Designing a nanobody against ribosomal protein uS5

The target is small ribosomal subunit protein uS5 from Pyrococcus abyssi.

Target sequence: MSQEWKEYAKRVLDEWQPKTKLGMLVKEGQITDIHEIFRKGYQIKEPEIIDVLLPEVNARENQEILDIALTVRMTDSGRRVRFRVLAAVGNRDGYVGLGIGHGREVGIAIRKAINYAKLNIIEIKRGCGSWECRCRRPHSVPFTVEGKEGSVRVKLIPGPRGLGLVIGDVGKKILRLAGIQDVWSQTLGETRTTVNFAKAVFNALYNTNKVVVTPEMIERYGIVVGRAMPASFTLE

Starting nanobody, numbered sequentially rather than by an antibody scheme: QLQLVESGGGLVQAGGSLRLSCTASGSADAMGWFRQGPGKEREFVAVIILNNGITYYVDSVKGRFTISRDNAKNTLYLQMNSLKSEDTAVYYCAALDFADEEFSYWGKGTRVTVSS

Here is the predicted structure of the unmutated complex.
Amino acid sequence: MSQEWKEYAKRVLDEWQPKTKLGMLVKEGQITDIHEIFRKGYQIKEPEIIDVLLPEVNARENQEILDIALTVRMTDSGRRVRFRVLAAVGNRDGYVGLGIGHGREVGIAIRKAINYAKLNIIEIKRGCGSWECRCRRPHSVPFTVEGKEGSVRVKLIPGPRGLGLVIGDVGKKILRLAGIQDVWSQTLGETRTTVNFAKAVFNALYNTNKVVVTPEMIERYGIVVGRAMPASFTLE
Amino acid sequence: QLQLVESGGGLVQAGGSLRLSCTASGSADAMGWFRQGPGKEREFVAVIILNNGITYYVDSVKGRFTISRDNAKNTLYLQMNSLKSEDTAVYYCAALDFADEEFSYWGKGTRVTVSS
Repeated sequence: MSQEWKEYAKRVLDEWQPKTKLGMLVKEGQITDIHEIFRKGYQIKEPEIIDVLLPEVNARENQEILDIALTVRMTDSGRRVRFRVLAAVGNRDGYVGLGIGHGREVGIAIRKAINYAKLNIIEIKRGCGSWECRCRRPHSVPFTVEGKEGSVRVKLIPGPRGLGLVIGDVGKKILRLAGIQDVWSQTLGETRTTVNFAKAVFNALYNTNKVVVTPEMIERYGIVVGRAMPASFTLE
Repeated sequence: QLQLVESGGGLVQAGGSLRLSCTASGSADAMGWFRQGPGKEREFVAVIILNNGITYYVDSVKGRFTISRDNAKNTLYLQMNSLKSEDTAVYYCAALDFADEEFSYWGKGTRVTVSS
């Protein structure tokens, strides 16, 4: 596997000039665990925060371009054509982001989409919520969750180990980036656009962490918030 | 430093076909083809995302051009079918790392001339 993302993270930490309080705390080393950002309710407004705290998201395999489209924009000087790109990023262990970027050139739109995906990173809950599987490992969703976007509704239903991802390809890519290995799904409504479906899946993942869980549920289903494994690389 | 070397350009009759190749000396996140016709600005033709194979084409070449990659040879292709005189241009291979603001690695180009 390429190690270029480790060098990129070192360069970011060295060169980055934070603009927000959170950015300063991260650069100064006062926050070193991304879980603390979500626990304290910070808003991520600089993608460099993610580059430092989740540097593995810059590995090539952890960035997925999900859709490329051309949009027409009417301006005072006439018709303008812009690229729209949908991207997802994740560490494959409890953190995933989804973003949309626009630009007059495809490369610009891609970069923006990835940066917005970093800004939209969420922390999810995982577990073993299937009655057929009692392994207490965080391979699935801990319970059924639903996400919606427009008319699209997606349910993610706990699945046993070995099931795999029973969902359309865009959903598989997002779920893999989040670290979900086994899940059933049900999709309702008009799924005409990739963007709406992707957002619905992402919103379902977001909703895993909105549910307050009891200590009994945590033990029974092996519920993990965010990472299940120690980070394989940290700066410093 | 990533190096890109194009080949396969030449003279072809309208309606004909041509396949361009681009060999890369290293890895990238995406690769694409751009072209510059006589007296015109360079324009986007096609892109492929290397880790998942998603492609996108400018409307004027959809259905006629196919971008593909041979991972074993680290080579990018552009199959151009049903060529038109408007396709006459120097064709450039380009590569993108997602961390960059834009395509930052470019080949020297290969000329394609379509005679009517």

Every structure and verdict here reflects a computer's prediction of the interface, not a laboratory measurement.

Problem 1. The starting nanobody is our template, and its tyrosine 56 changes to alanine. Tyr56 rests against the target's Ile68, Ala69, Leu70 and Phe83. Is this design predicted to be a stronger binder than the template, or a weaker one? Solution. A far stronger one, and it becomes the template. Ala56 touches only Ile68, while the binder's Phe44 gains Leu70 and its Ile54 gains Ile68. Removing the ring probably lets these neighbours settle against the target's hydrophobic strands.

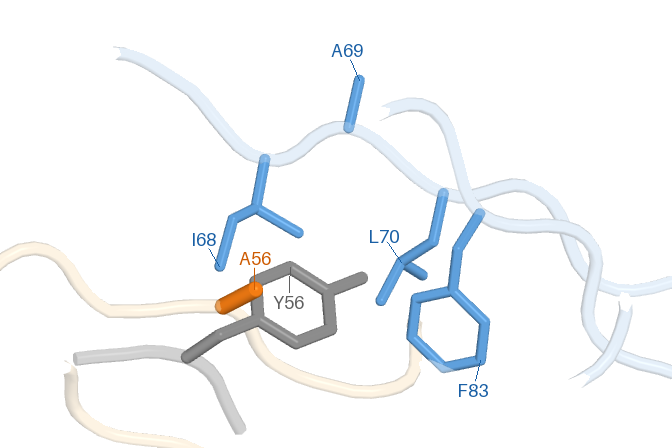
Tyrosine 56 to alanine, with the old side chain in gray, the new one in orange, and target Ile68, Ala69, Leu70 and Phe83 in blue. Throughout, dashed lines are the polar contacts of just the one model drawn; only those that persist from model to model count as bonds in the text.

Problem 2. Take valine 47 to tyrosine and aspartate 97 to tryptophan. The binder's Val47 grazes target Ile68 and Val106, and its Asp97 forms a salt bridge with target Arg60. Is the pair a predicted upgrade for binding? Solution. No, it is a large downgrade. No reliable binding arrangement emerges. Added bulk or the missing charge could be responsible, but neither substitution can be singled out.

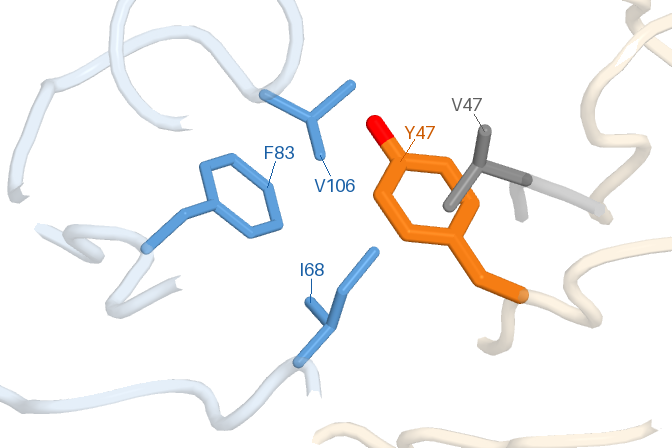
Valine 47 to tyrosine, with target Ile68, Phe83 and Val106.

Problem 3. Now change alanine 56 to tyrosine and glutamate 101 to proline. Ala56 touches target Ile68; Glu101 lies against target Arg111 and shares a backbone hydrogen bond with target Ile108. Does predicted binding survive intact? Solution. No, it weakens greatly. Tyr56 recovers its old partners and hydrogen-bonds to the backbone of target Leu70, but the packing gained by binder Phe44 and Ile54 disappears. The first design suggests that tyrosine is costly; proline's share is unclear here.

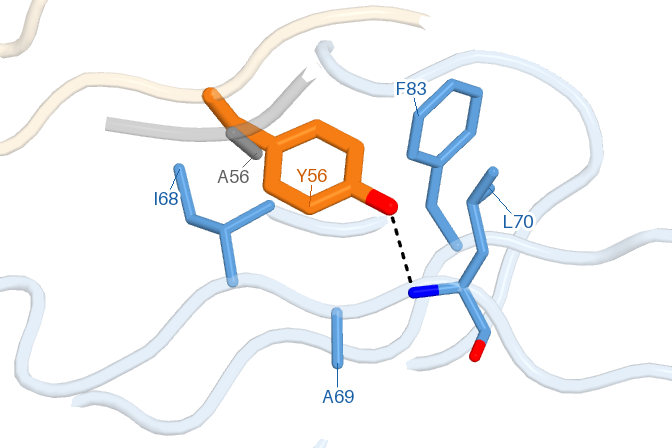
Alanine 56 to tyrosine, with target Ile68, Ala69, Leu70 and Phe83.

Problem 4. The binder's Phe98 nestles among target Ile65, Ile110 and Ile114. Phenylalanine 98 to leucine: keep or toss? Solution. Toss; predicted binding worsens. Leu98 retains Ile110, reaches target Arg60 and makes a backbone hydrogen bond to target Arg111, but leaves Ile65 and Ile114. Leucine seems too small to span this hydrophobic patch between strand and helix.

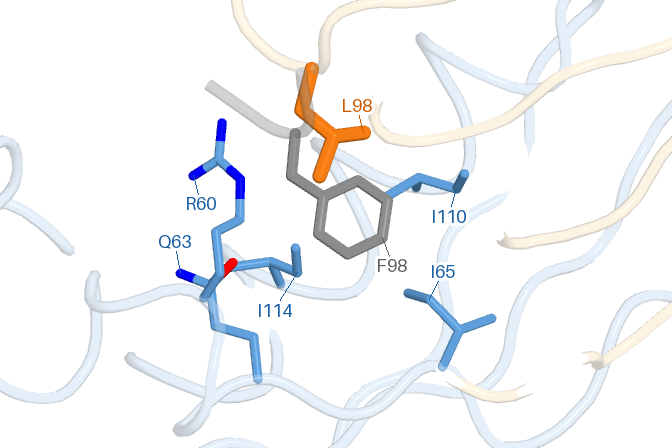
Phenylalanine 98 to leucine, with target Arg60, Gln63, Ile65, Ile110 and Ile114.

Problem 5. Consider asparagine 52 to valine with phenylalanine 98 to tryptophan. Asn52 hydrogen-bonds to target Glu64 and the backbone of target Ile65, while Phe98 occupies the isoleucine patch. Should we expect a stronger binder or a weaker one? Solution. A far weaker one is predicted, with no dependable placement on the target. Valine's side chain cannot hydrogen-bond, and tryptophan may crowd the patch, so either could contribute.

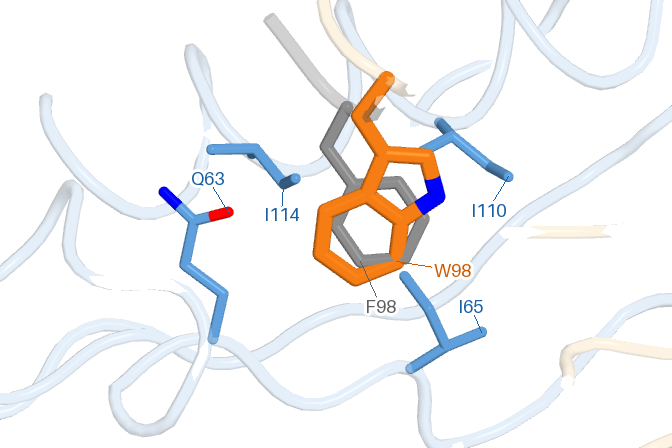
Phenylalanine 98 to tryptophan, with target Gln63, Ile65, Ile110 and Ile114.

Problem 6. This design combines phenylalanine 98 to glycine with aspartate 100 to glutamate. Phe98 contacts the same isoleucines, and Asp100 only brushes target Gly107 and Arg111. Is this an upgrade in computed binding? Solution. No, it is a steep downgrade, and the complex is too uncertain to read contacts from. Emptying the hydrophobic patch is a plausible cause, although this pair cannot establish it.

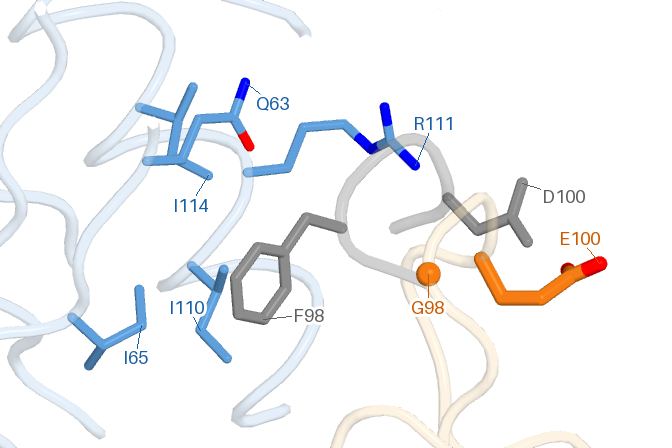
Phenylalanine 98 to glycine and aspartate 100 to glutamate, with target Gln63, Ile65, Ile110, Arg111 and Ile114.

Problem 7. The binder's Asn51 hydrogen-bonds to the backbone of target Gln63. Does modelled binding survive asparagine 51 to tryptophan intact? Solution. No, it weakens sharply. Trp51 spreads over target Arg60, Gln63, Glu64 and Ile65, but binder Asn52 loses its bond to Glu64, and binder Asp97 its salt bridge to Arg60. The large ring appears to disrupt a polar network that matters more than the added packing.

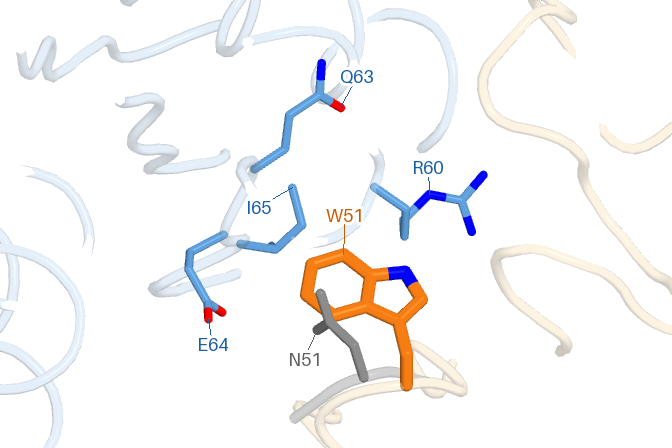
Asparagine 51 to tryptophan, with target Arg60, Gln63, Glu64 and Ile65.

Problem 8. The binder's Asp97 pairs its charge with Arg60, in a target loop. Aspartate 97 to asparagine: keep or toss? Solution. Keep; predicted binding improves slightly, making this the template. Asn97 hydrogen-bonds to Arg60, as does the backbone of binder Ala28, and binder Phe98 picks up target Gln63. A neutral partner may suffice because the binder's Asp29 already offers Arg60 a negative charge.

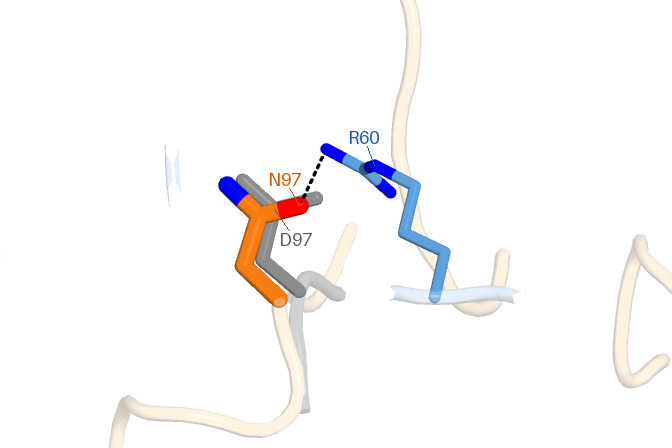
Aspartate 97 to asparagine, with target Arg60.

Problem 9. Next comes aspartate 100 to tryptophan, at a position that only skims target Arg111. Which better describes the prediction, a stronger binder or a weaker one? Solution. A weaker one. Trp100 reaches target Arg11 and makes a backbone hydrogen bond to Arg111. Despite further gains elsewhere, binder Ala28 and Asn97 lose their bonds to target Arg60, and binder Asn51 its bond to target Gln63. Accommodating the ring may pull the binder away from these polar partners.

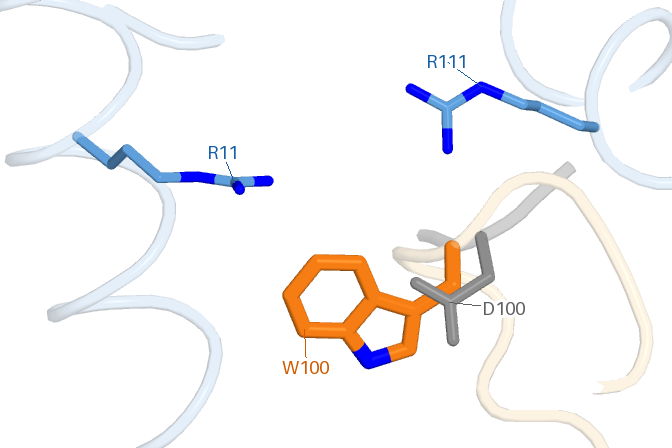
Aspartate 100 to tryptophan, with target Arg11 and Arg111.

Problem 10. Start again from Asp100 and its faint contact with target Arg111. Is aspartate 100 to glutamate a predicted upgrade? Solution. No, it is a sideways move, and the template stays. Glu100 has the same charge and the same marginal contact. This tolerance points to glycine 98 as the likely trouble in design 6.

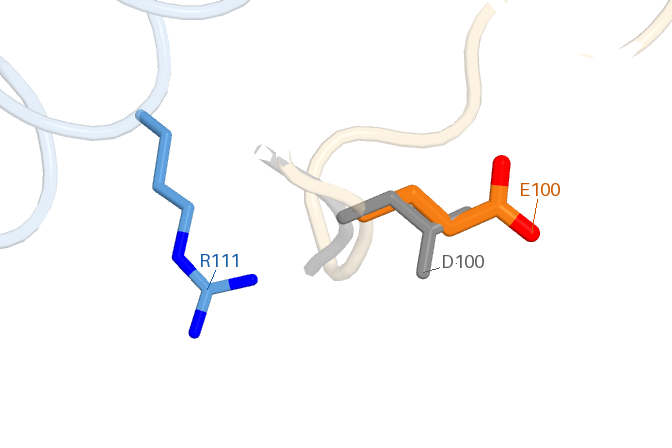
Aspartate 100 to glutamate, with target Arg111.

Problem 11. The binder's Glu101 meets a target helix, bonding backbone to backbone with Ile108 and leaning on Arg111. Does predicted binding come through glutamate 101 to proline intact? Solution. No, it weakens. Pro101 still touches Arg111 and makes a backbone hydrogen bond to it, but the Ile108 bond goes, and binder Phe103 leaves target Val106. Proline's rigid ring and missing amide hydrogen probably suit this loop poorly.

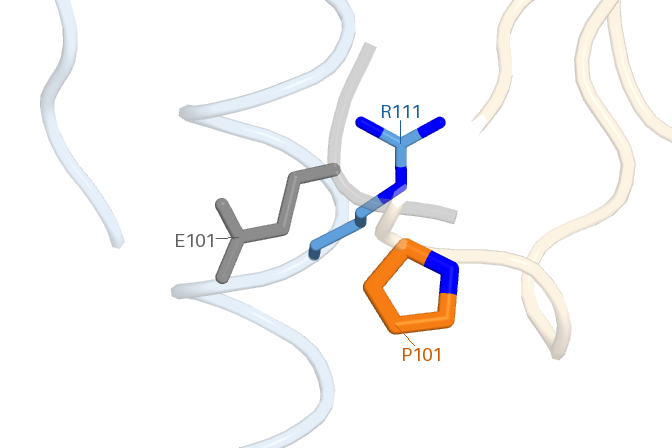
Glutamate 101 to proline, with target Arg111.

Problem 12. The binder's Ser27 hardly reaches target Arg60, and its Ile54 sits against target Ile68. Serine 27 to glutamate with isoleucine 54 to valine: keep or toss? Solution. Keep; computed binding improves, and both enter the template. Glu27 forms a salt bridge with Arg60, which loses its bond to binder Ala28, while Val54 retains Ile68. The new charge pair is a tempting explanation, but this design does not separate the substitutions.

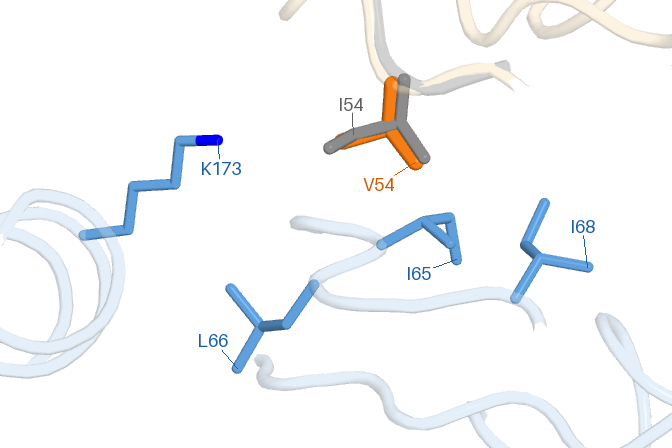
Isoleucine 54 to valine, with target Ile65, Leu66, Ile68 and Lys173.

Problem 13. Change glutamate 27 to serine and asparagine 97 to aspartate. Both engage target Arg60, Glu27 by a salt bridge and Asn97 by a hydrogen bond. Is the modelled binder stronger or weaker? Solution. Neither; it is predicted to bind about equally, so the template stands. Ser27 hydrogen-bonds to Arg60, while Asp97 scarcely meets it. The contacts do not explain why giving up the salt bridge costs so little.

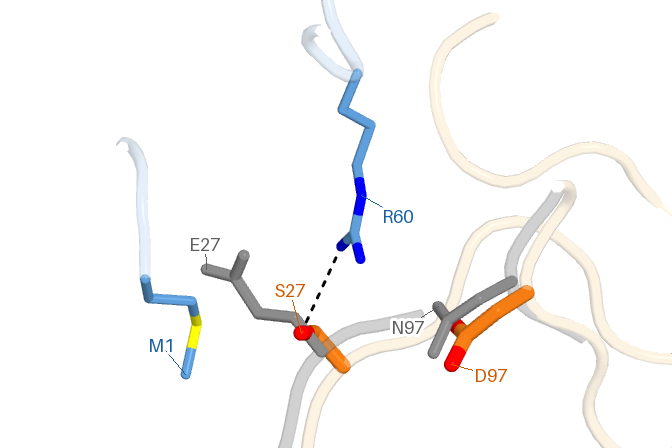
Glutamate 27 to serine and asparagine 97 to aspartate, with target Met1 and Arg60.

Problem 14. Take alanine 56 to aspartate and glutamate 101 to aspartate. Ala56 contacts target Ile68, and Glu101 meets target Ile108 and Arg111. Is this an upgrade in predicted binding? Solution. No, it is a major downgrade, without a trustworthy bound structure. A charge beside hydrophobic Ile68 may be costly, as may shortening the side chain against Arg111; their shares are unknown.

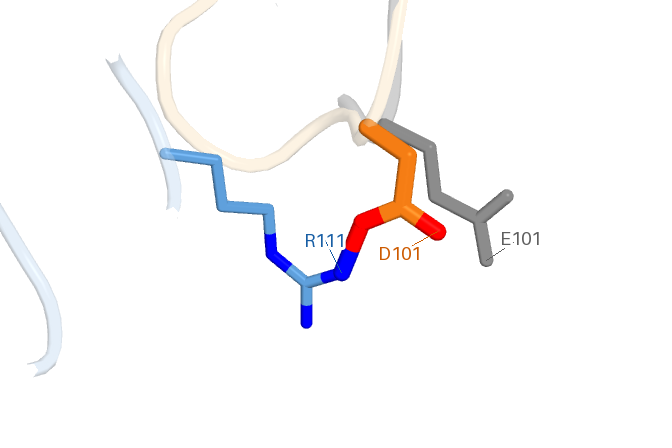
Glutamate 101 to aspartate, with target Arg111.

Problem 15. Now try glutamate 27 to tryptophan with asparagine 52 to tyrosine. Glu27 pairs with target Arg60; Asn52 bonds to the target's Glu64 and Ile65 backbone and touches its Lys173. Is binding expected to survive intact? Solution. No, it weakens severely. Trp27 finds no stable partner. Tyr52 bonds to and lies against Glu64 but loses Ile65 and Lys173, and binder Ile49 also parts from Ile65. The lost charge pair and the disturbed strand contacts may both matter.

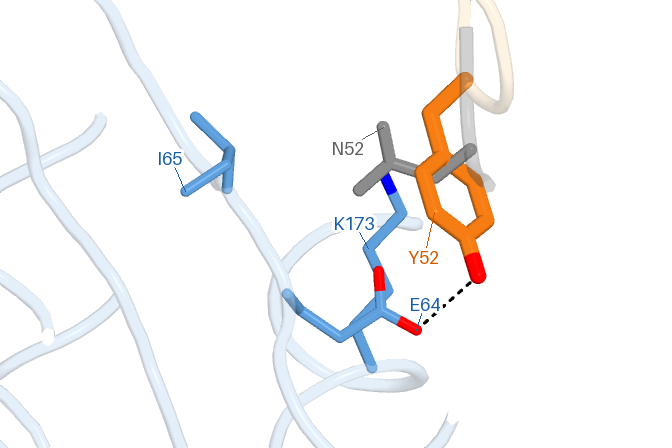
Asparagine 52 to tyrosine, with target Glu64, Ile65 and Lys173.

Problem 16. The binder's Val54 rests on target Ile68. Valine 54 to isoleucine: keep or toss? Solution. Either; predicted binding is essentially unaffected, and the template retains valine. Ile54 also contacts Ile68, so the extra carbon seems unimportant. That hints at Glu27 as the source of the gain in design 12, though design 13 leaves this in doubt.

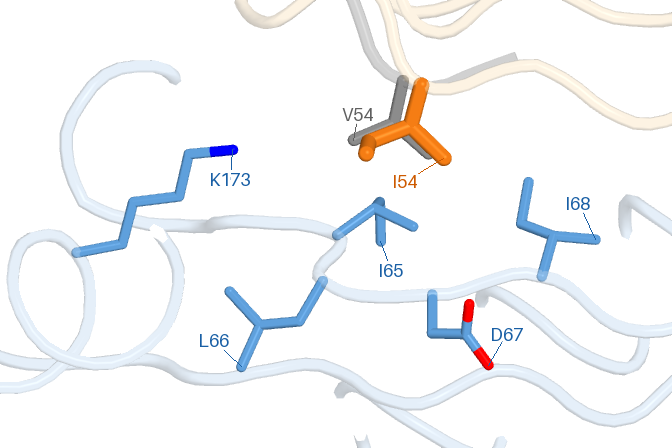
Valine 54 to isoleucine, with target Ile65, Leu66, Asp67, Ile68 and Lys173.

The best overall is design 12, carrying serine 27 to glutamate, isoleucine 54 to valine, tyrosine 56 to alanine and aspartate 97 to asparagine. It is predicted to bind far better than the starting nanobody, and its interface is modelled with confidence.

Final sequence: QLQLVESGGGLVQAGGSLRLSCTASGEADAMGWFRQGPGKEREFVAVIILNNGVTAYVDSVKGRFTISRDNAKNTLYLQMNSLKSEDTAVYYCAALNFADEEFSYWGKGTRVTVSS

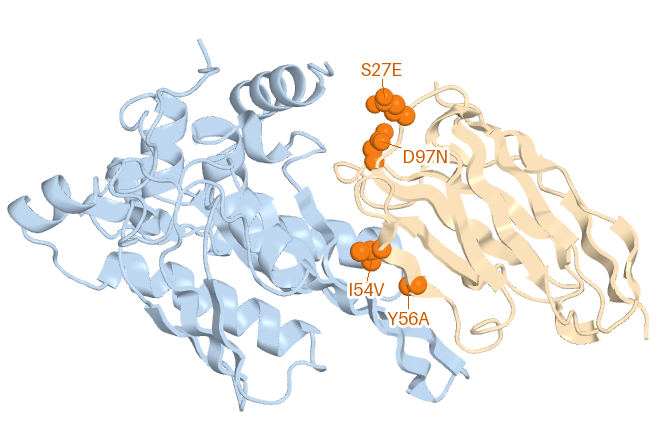
The final complex, with the target in pale blue, the binder in pale orange and side chains that differ from the start as orange spheres.

What, then, does this target want? On its hydrophobic strands, the predictions favor a small alanine at binder position 56, with Phe44, Ile49 and either valine or isoleucine at 54 supplying the surrounding packing. At binder position 98 they favor phenylalanine, which spans target Ile65, Ile110 and Ile114.

Around target Arg60 and the adjoining strand, they favor acidic or compact polar side chains: the binder's Glu27, Asp29, Asn51, Asn52 and Asn97, although Ser27 with Asp97 does about as well. Along the target helix, they favor retaining binder Glu101 and its backbone bond, with either acidic residue at 100.

The predictions argue against tyrosine at binder position 56, tryptophan at 51 or 100, a smaller side chain at 98 and proline at 101. Replacing Asn52 or putting a charge at 56 also looks risky, though that evidence comes only from paired substitutions.